The target is a thioredoxin-dependent peroxiredoxin from Isosphaeraceae.

Target sequence: MTRSIGRALVAAGLALAFALPASAQDEMPKVGDQAPEFTMTGSDGKDYSLSDFKGEKAVVLAWFPKAFTGGCTKQCTAYAQQGDLLKDLNVAYFTASTDTVEDNTKFAESVGADYPILSDPGGEVAKKYGVMMPDRPLAKRVTFYIDKEGIVRGIDTMIVTEDAGAETAEMLKELGLTE

Starting minibinder: QEERLSPEDRQILRLLERHYYYQDNYGGINPRRFRRRLRRLLRSMRRRGVDLSGITTEEQIREFLERYYYEFL

Folding the sequences together gives this model.
Amino acid sequence: MTRSIGRALVAAGLALAFALPASAQDEMPKVGDQAPEFTMTGSDGKDYSLSDFKGEKAVVLAWFPKAFTGGCTKQCTAYAQQGDLLKDLNVAYFTASTDTVEDNTKFAESVGADYPILSDPGGEVAKKYGVMMPDRPLAKRVTFYIDKEGIVRGIDTMIVTEDAGAETAEMLKELGLTE
Amino acid sequence: QEERLSPEDRQILRLLERHYYYQDNYGGINPRRFRRRLRRLLRSMRRRGVDLSGITTEEQIREFLERYYYEFL
Repeated sequence: MTRSIGRALVAAGLALAFALPASAQDEMPKVGDQAPEFTMTGSDGKDYSLSDFKGEKAVVLAWFPKAFTGGCTKQCTAYAQQGDLLKDLNVAYFTASTDTVEDNTKFAESVGADYPILSDPGGEVAKKYGVMMPDRPLAKRVTFYIDKEGIVRGIDTMIVTEDAGAETAEMLKELGLTE
Repeated sequence: QEERLSPEDRQILRLLERHYYYQDNYGGINPRRFRRRLRRLLRSMRRRGVDLSGITTEEQIREFLERYYYEFL
């Protein structure tokens, strides 16, 4: 991205005009960090907390920008269609976005999701994961791999959306998170 | 296979590797597996008809990837 001094001045003006919350988000966790705690409502109407899985399962948290868009539809559909590759692994896997619960419930139905799609409509969890886009109230496409102790073991920003389920299964095996 | 990559694809892959290395320290996997995932990403972009011509700098690949995520959501 090309950023000139003039563009920096425009960014400062935008921050003044909006008091933008994007500048307030945490740094993205690194491999080895404690994953930020969360509680989010899923497309099945249930609340999910990271601590629910401590000592029990690894957790995959796959952020996506927006329900009913092309890449996000491919990614969430891939988790449904390739879910057999994940069901035999001791993992809880989720996709997540800043869409409302109502929108993500409809989205889960439209893509045939048999896993919860989590909603973060205020972006509060996305901010803790450092995945909010700078210019939009949307999360970046980033997948976190979290072990049973709540430690980030892998971060994937190179998502091939149409193959996301298979790539997640491969990543879990490569990280040793299948038990 | 790596031997079948065009010079343009090799250049794009080097730029992608440099961009993603700085952001996530190989995502917790070894460099060989990391580069395999980059090749899969490049193939996906090519299948979607994404135009990668003229990208030769880190600034250009970064700007492209930002536009790619916004335009191909």

All structures and binding effects described here are computed by a model rather than measured.

## Variant 1: helices 2 and 3

In this model, Arg40Ala + Leu41Ile + Arg62Ala + Glu63Lys appears to leave the binder worse at binding than the starting design, which remains the incumbent. In that design, Arg40 forms a salt bridge with target Glu170 and Leu41 rests against target Met158, while binder positions 62 and 63 make no lasting contact. Alanine cannot keep the bridge, but the variant has no reliable predicted placement and the four effects cannot be separated.

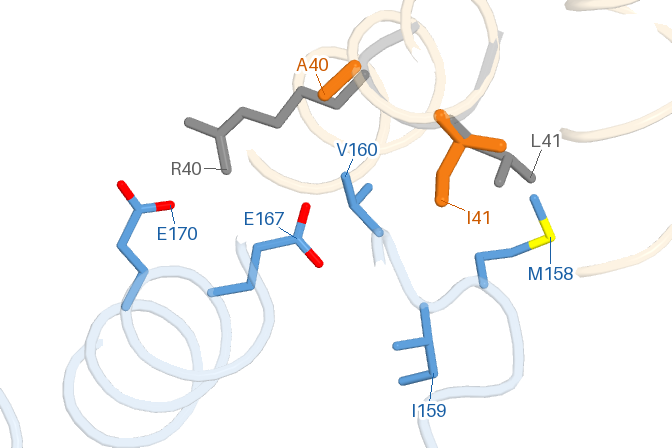
Leu41Ile and Arg40Ala near target Met158, Val160 and Glu170, with old side chains gray, new ones orange and target residues blue. Here and below, any dashes link polar atoms that lie close in one sampled model; some don't hold up in repeat predictions, and the text doesn't count them.

## Variant 2: positions 44 and 66

Ser44Ala + Glu66Met renders the binder neither more nor less potent in the prediction. Ala44 still touches target Val160 but lacks the hydroxyl that bonded to target Glu162. Met66 reaches target Pro134, where the glutamate had no steady partner. These small changes may offset each other, and the incumbent stays.

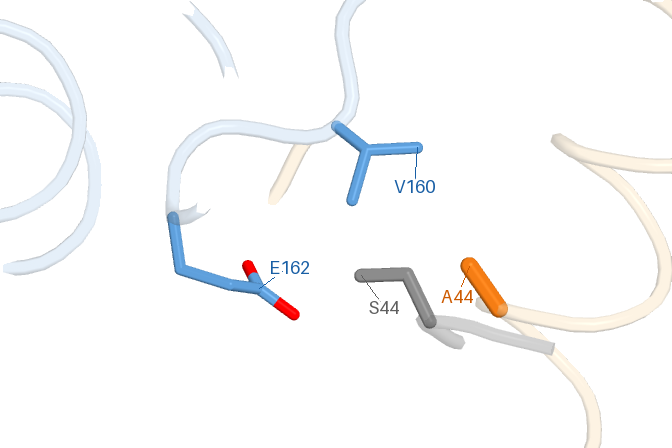
Ser44Ala beside target Val160 and Glu162.

## Variant 3: positions 41 and 70

The modelled interaction of the Leu41Lys + Tyr70Phe variant keeps roughly the strength of the incumbent's, so neither mutation is adopted. Lysine's hydrocarbon stem preserves contact with target Met158, while its amine pairs with target Asp156 and Glu167 and bonds to the Met158 backbone. Binder residue 70 shifts from target Met133 to Arg136. Meanwhile, binder Ile29 and Phe34 lose nonpolar contacts, which may cancel the benefit of the new salt bridges.

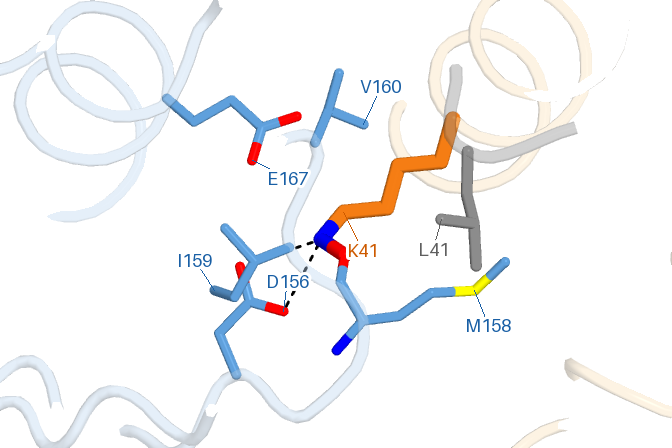
Leu41Lys among target Asp156, Met158, Val160 and Glu167.

## Variant 4: positions 34 and 63

Given Phe34Glu + Glu63Asp, the variant is expected to roughly equal the incumbent, which is retained. The Phe34 ring lies against target Met158, whereas glutamate only grazes it, and binder position 63 stays clear of the target. Binder Gly27, Ile29 and Leu41 also lose contacts. The contacts do not explain why these losses cost so little.

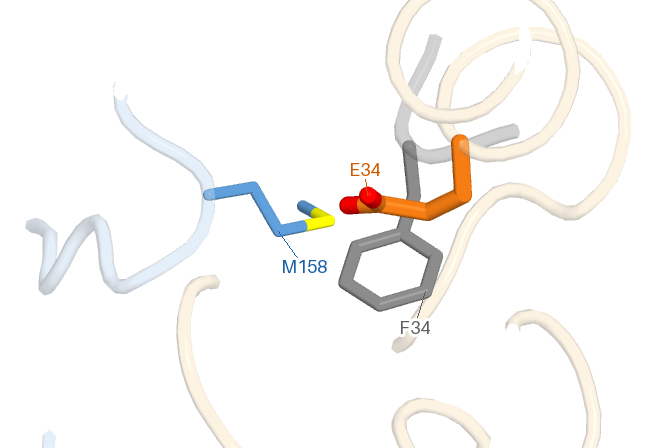
Phe34Glu next to target Met158.

## Variant 5: helix 2 and the C-terminus

For Leu38Val + Leu73Phe, predicted affinity is lower than the incumbent's. Leu38 normally touches target Met158. The terminal Leu73 sits against target Pro65 and Thr69, its backbone hydrogen-bonded to target Thr69, Gly70 and Gly71. Valine may be too short for the first site, or phenylalanine too bulky for the second, but the model offers no dependable complex in which to check.

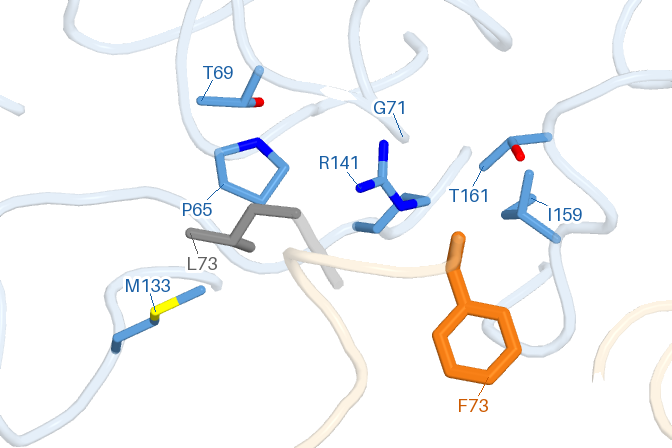
Leu73Phe near target Pro65, Thr69 and Met133, with the variant overlaid on the earlier design's pose.

## Variant 6: the first loop and helix 3

On the model's evidence, Gly27Asp + Glu59Val + Glu63Ser + Glu66Gly is a loss for binding. Of the four original residues, only Gly27 holds the target, through a main-chain hydrogen bond with target Ile155. Aspartate could restrict that loop, and glycine at 66 could loosen helix 3. Both explanations are conjecture, since the variant cannot be placed with confidence.

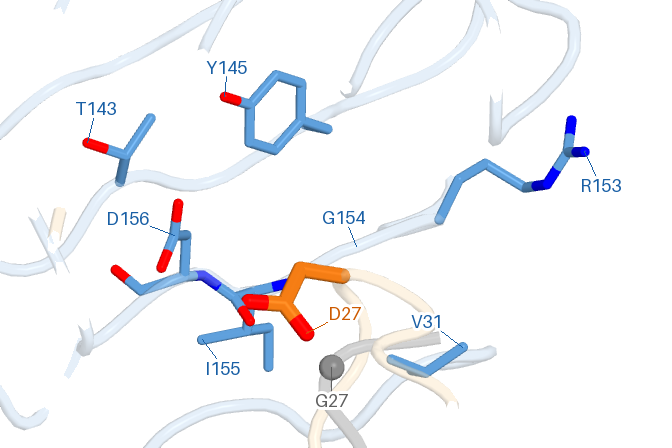
Gly27Asp near target Arg153, Ile155 and Asp156, with the variant overlaid on the earlier design's pose.

## Variant 7: positions 44, 61, 69 and 73

In this model, Ser44Lys + Ile61Leu + Tyr69Glu + Leu73Ile appears to leave the binder worse at binding. Three contact sites change together: Ser44 beside target Val160 and Glu162, Tyr69 bonded to the backbone of target Thr157, and Leu73 against target Pro65 and Thr69. Glutamate lacks tyrosine's reach and donor hydroxyl, which may matter, but no trustworthy complex emerges to single out a cause.

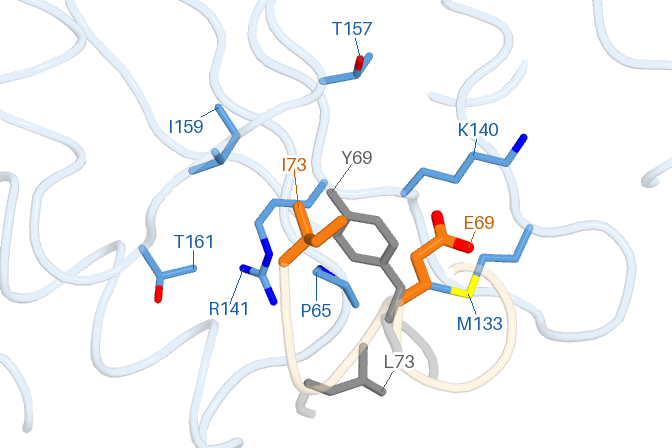
Leu73Ile and Tyr69Glu near target Pro65, Lys140 and Thr157, with the variant overlaid on the earlier design's pose.

## Variant 8: positions 36 and 38

Arg36Lys + Leu38Met renders the binder less potent in the prediction. Arg36 bridges target Glu170 and Glu174, and lysine's single amine may span two carboxylates less easily than a guanidinium group. Methionine puts a more flexible chain where Leu38 meets target Met158. With the variant's placement uncertain, either could be responsible.

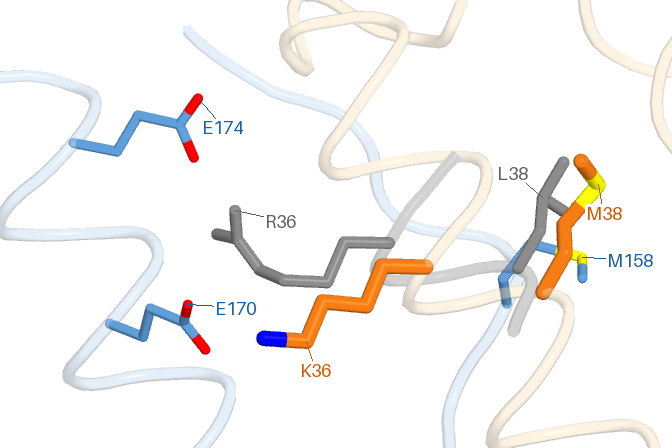
Leu38Met and Arg36Lys near target Met158, Glu170 and Glu174.

## Variant 9: position 28

The modelled interaction of the Gly28Asn variant gains greatly in strength, and it becomes the incumbent. Gly28 only brushes target Val31, Arg153 and Leu175, and Asn28 has no steady target contact at all. The gain appears two residues away, where binder Tyr26 now hydrogen-bonds to target Asp156 and lies against both it and Met158.

Asparagine probably favors a loop shape that brings the tyrosine to the target. The binder gives up Gly27's bond to target Ile155, along with the contacts of Ile29 with target Leu175 and Ser44 with target Val160, and evidently can afford to.

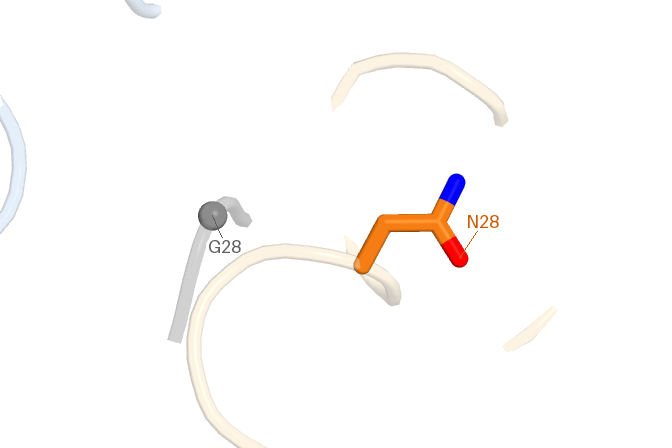
Gly28Asn, with the old binder overlaid on the new pose and no target residue near enough to draw.

## Variant 10: positions 27, 28, 44 and 50

Given Gly27Arg + Asn28Arg + Ser44Lys + Val50Ala, the variant is expected to fall far short of the new incumbent. Lys44 turns a hydrogen bond with target Glu162 into a salt bridge, and the other three positions have no steady target contact before or after. However, binder Tyr26 loses its packing with target Met158, Arg40 its bridge to target Glu170, and Leu41 its contact with target Val160. The two arginines may disturb the loop that positions Tyr26.

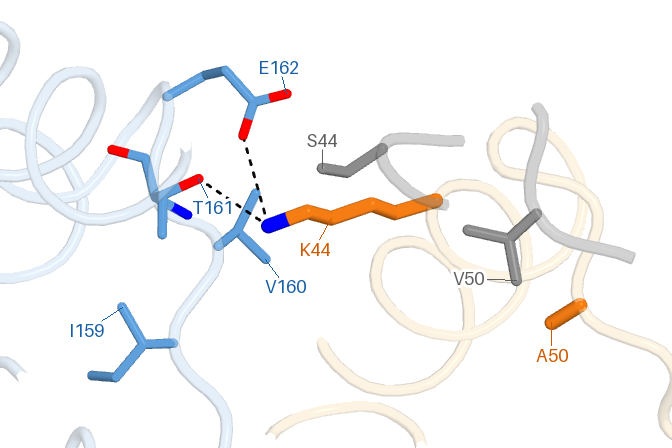
Ser44Lys and Val50Ala near target Val160, Thr161 and Glu162.

## Variant 11: positions 29, 41, 70 and 73

For Ile29Leu + Leu41Phe + Tyr70Arg + Leu73Ile, predicted affinity is higher, and all four mutations enter the incumbent. Leu29 settles against target Met171 and Glu174, where isoleucine only skimmed Glu174. Phe41 presents a broader nonpolar face to target Met158 and Val160. Arg70 gives up tyrosine's packing but keeps the backbone bond to target Arg136, and Ile73 retains most of leucine's contacts.

Binder Asn30 also gains a backbone bond to target Glu174. Closer nonpolar fit plausibly contributes, although no mutation can be credited alone.

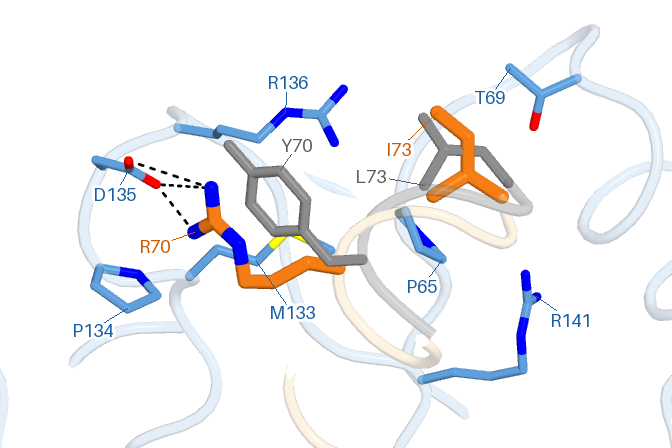
Leu73Ile and Tyr70Arg near target Pro65, Thr69, Met133 and Arg136.

## Variant 12: position 37

On the model's evidence, Arg37Leu is a large loss for binding. In the incumbent, Arg37 forms salt bridges with target Asp156 and Glu167, bonds to the backbone of target Met158 and leans on that residue. Leucine can offer only the nonpolar contact, and the model no longer finds a convincing complex. This single mutation suggests that arginine's charged head anchors the interface.

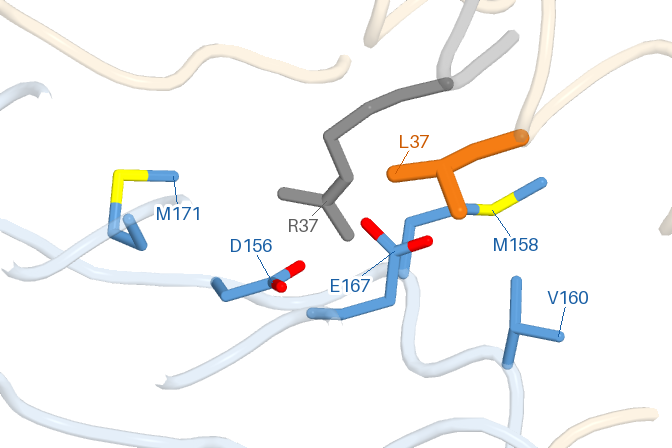
Arg37Leu among target Asp156, Met158 and Glu167.

## Variant 13: positions 20 and 24

In this model, Tyr20Phe + Asp24Gly appears to leave the binder better at binding, and the variant takes over as incumbent. Phe20 meets target Met158 just as tyrosine does. Gly24 surrenders aspartate's contacts with target Thr157 and instead makes a main-chain bond with target Ile155.

Binder Asn25 now reaches target Val31 and the Arg153 backbone, and Phe34 regains contact with target Met158. Glycine may let the loop lie closer to the target's strand, though its effect is not separated from that of Phe20.

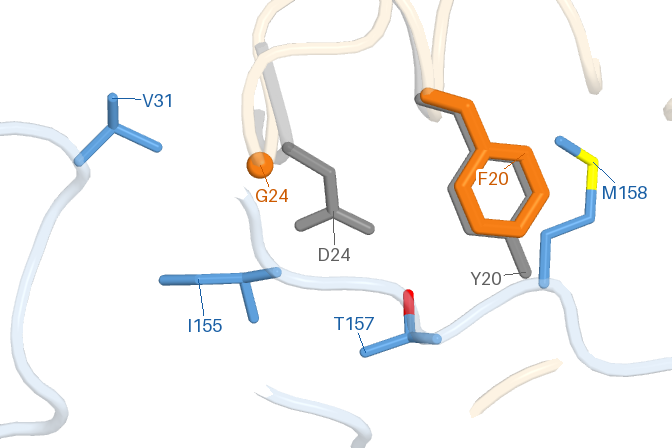
Asp24Gly and Tyr20Phe near target Val31, Ile155, Thr157 and Met158.

## Variant 14: positions 20, 30, 33 and 37

Phe20Met + Asn30Thr + Arg33Ile + Arg37Lys renders the binder far less potent in the prediction. Met20, Thr30 and Lys37 all keep their predecessors' contacts, but Ile33 cannot form arginine's salt bridges with target Glu170 and Glu174. Binder Asn25 also leaves target Val31 and Arg153, and Tyr26 loses a bond to the target Met158 backbone. These losses may account for the decline, so lysine at 37 is neither cleared nor implicated.

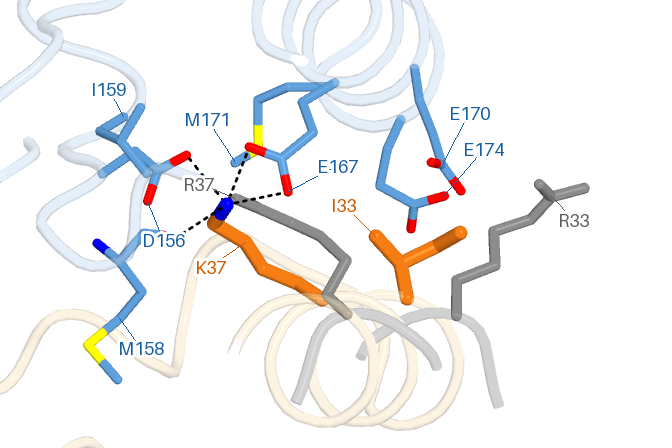
Arg37Lys and Arg33Ile near target Asp156, Glu167, Glu170 and Glu174.

## Variant 15: position 37 in a new background

The modelled interaction of the Arg37Leu variant, now built with Phe20 and Gly24, loses strength against the incumbent, though less sharply than before. Leu37 touches target Met158 but forfeits the bond to its backbone and the bridges to target Asp156 and Glu167. Binder Asn25 moves to target Ile155, and Arg40 pairs with target Glu170, perhaps cushioning the loss. Nonpolar contact again seems an inadequate substitute for arginine's polar network.

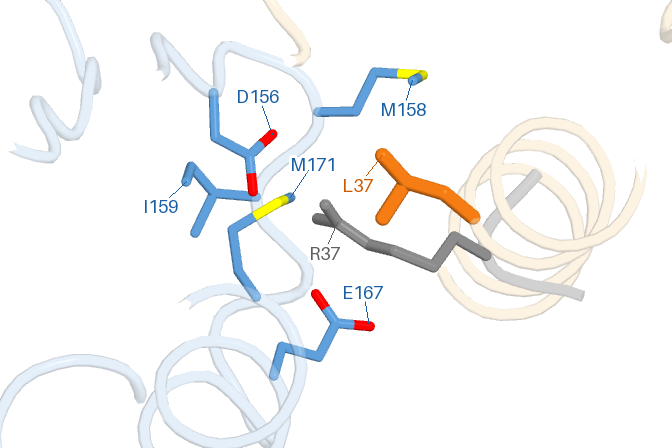
Arg37Leu beside target Asp156, Met158, Glu167 and Met171.

## Variant 16: positions 20, 37, 41 and 73

Given Phe20Gln + Arg37Thr + Phe41Ser + Ile73Ser, the variant is expected to fall far short of the incumbent, and no credible complex is found. Polar groups replace the two rings against target Met158 and the isoleucine against target Pro65 and Thr69. Threonine also lacks Arg37's charge and reach. Several supports probably fail together.

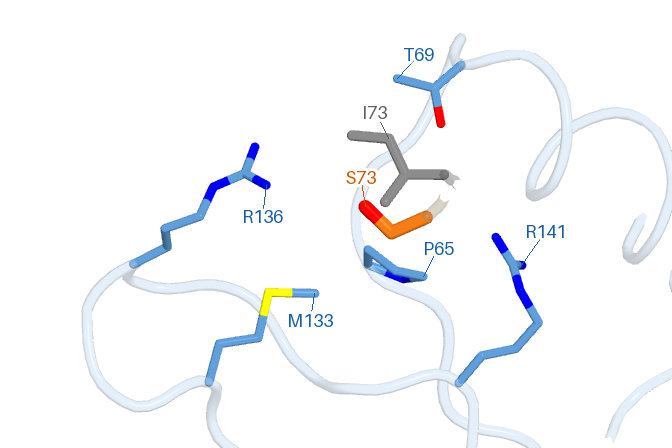
Ile73Ser near target Pro65, Thr69 and Met133.

## What the predictions favor

The best design is variant 13, predicted to bind far better than the start, with a confidently modelled interface. It carries Tyr20Phe + Asp24Gly + Gly28Asn + Ile29Leu + Leu41Phe + Tyr70Arg + Leu73Ile.

Final sequence: QEERLSPEDRQILRLLERHFYYQGNYGNLNPRRFRRRLRRFLRSMRRRGVDLSGITTEEQIREFLERYYREFI

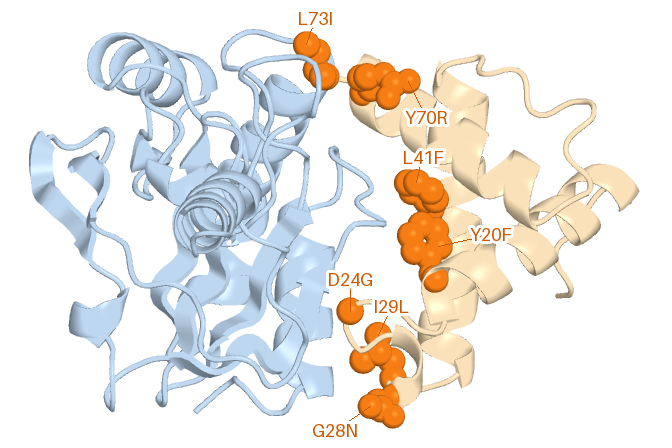
The final complex, with the target pale blue, the binder pale orange and side chains that differ from the start as orange spheres.

The predictions favor a largely nonpolar collar around target Met158, supplied by binder Phe20, Tyr26, Phe34, Leu38 and Phe41, although position 34 tolerates glutamate in the starting background. Around it, the target's acidic residues suit long, positive side chains: Arg37 for target Asp156 and Glu167, Arg33 for target Glu170 and Glu174, and Arg47 and Arg48 for target Glu162. Only Arg37's importance is tested in isolation.

In the first loop, the model favors Asn28, apparently to position Tyr26, together with Gly24 bonded to target Ile155 and Leu29 against target Met171. At the C-terminus, it favors an aliphatic residue 73 against target Pro65 and Thr69, with its backbone bonded to target Gly71 and Cys72.

The changes to avoid, by these predictions, are removing the charge at binder position 37 and, less certainly, neutralizing position 33, placing arginines at 27 and 28, or exchanging several nonpolar contacts for small polar groups. An added salt bridge is not enough if packing is lost elsewhere.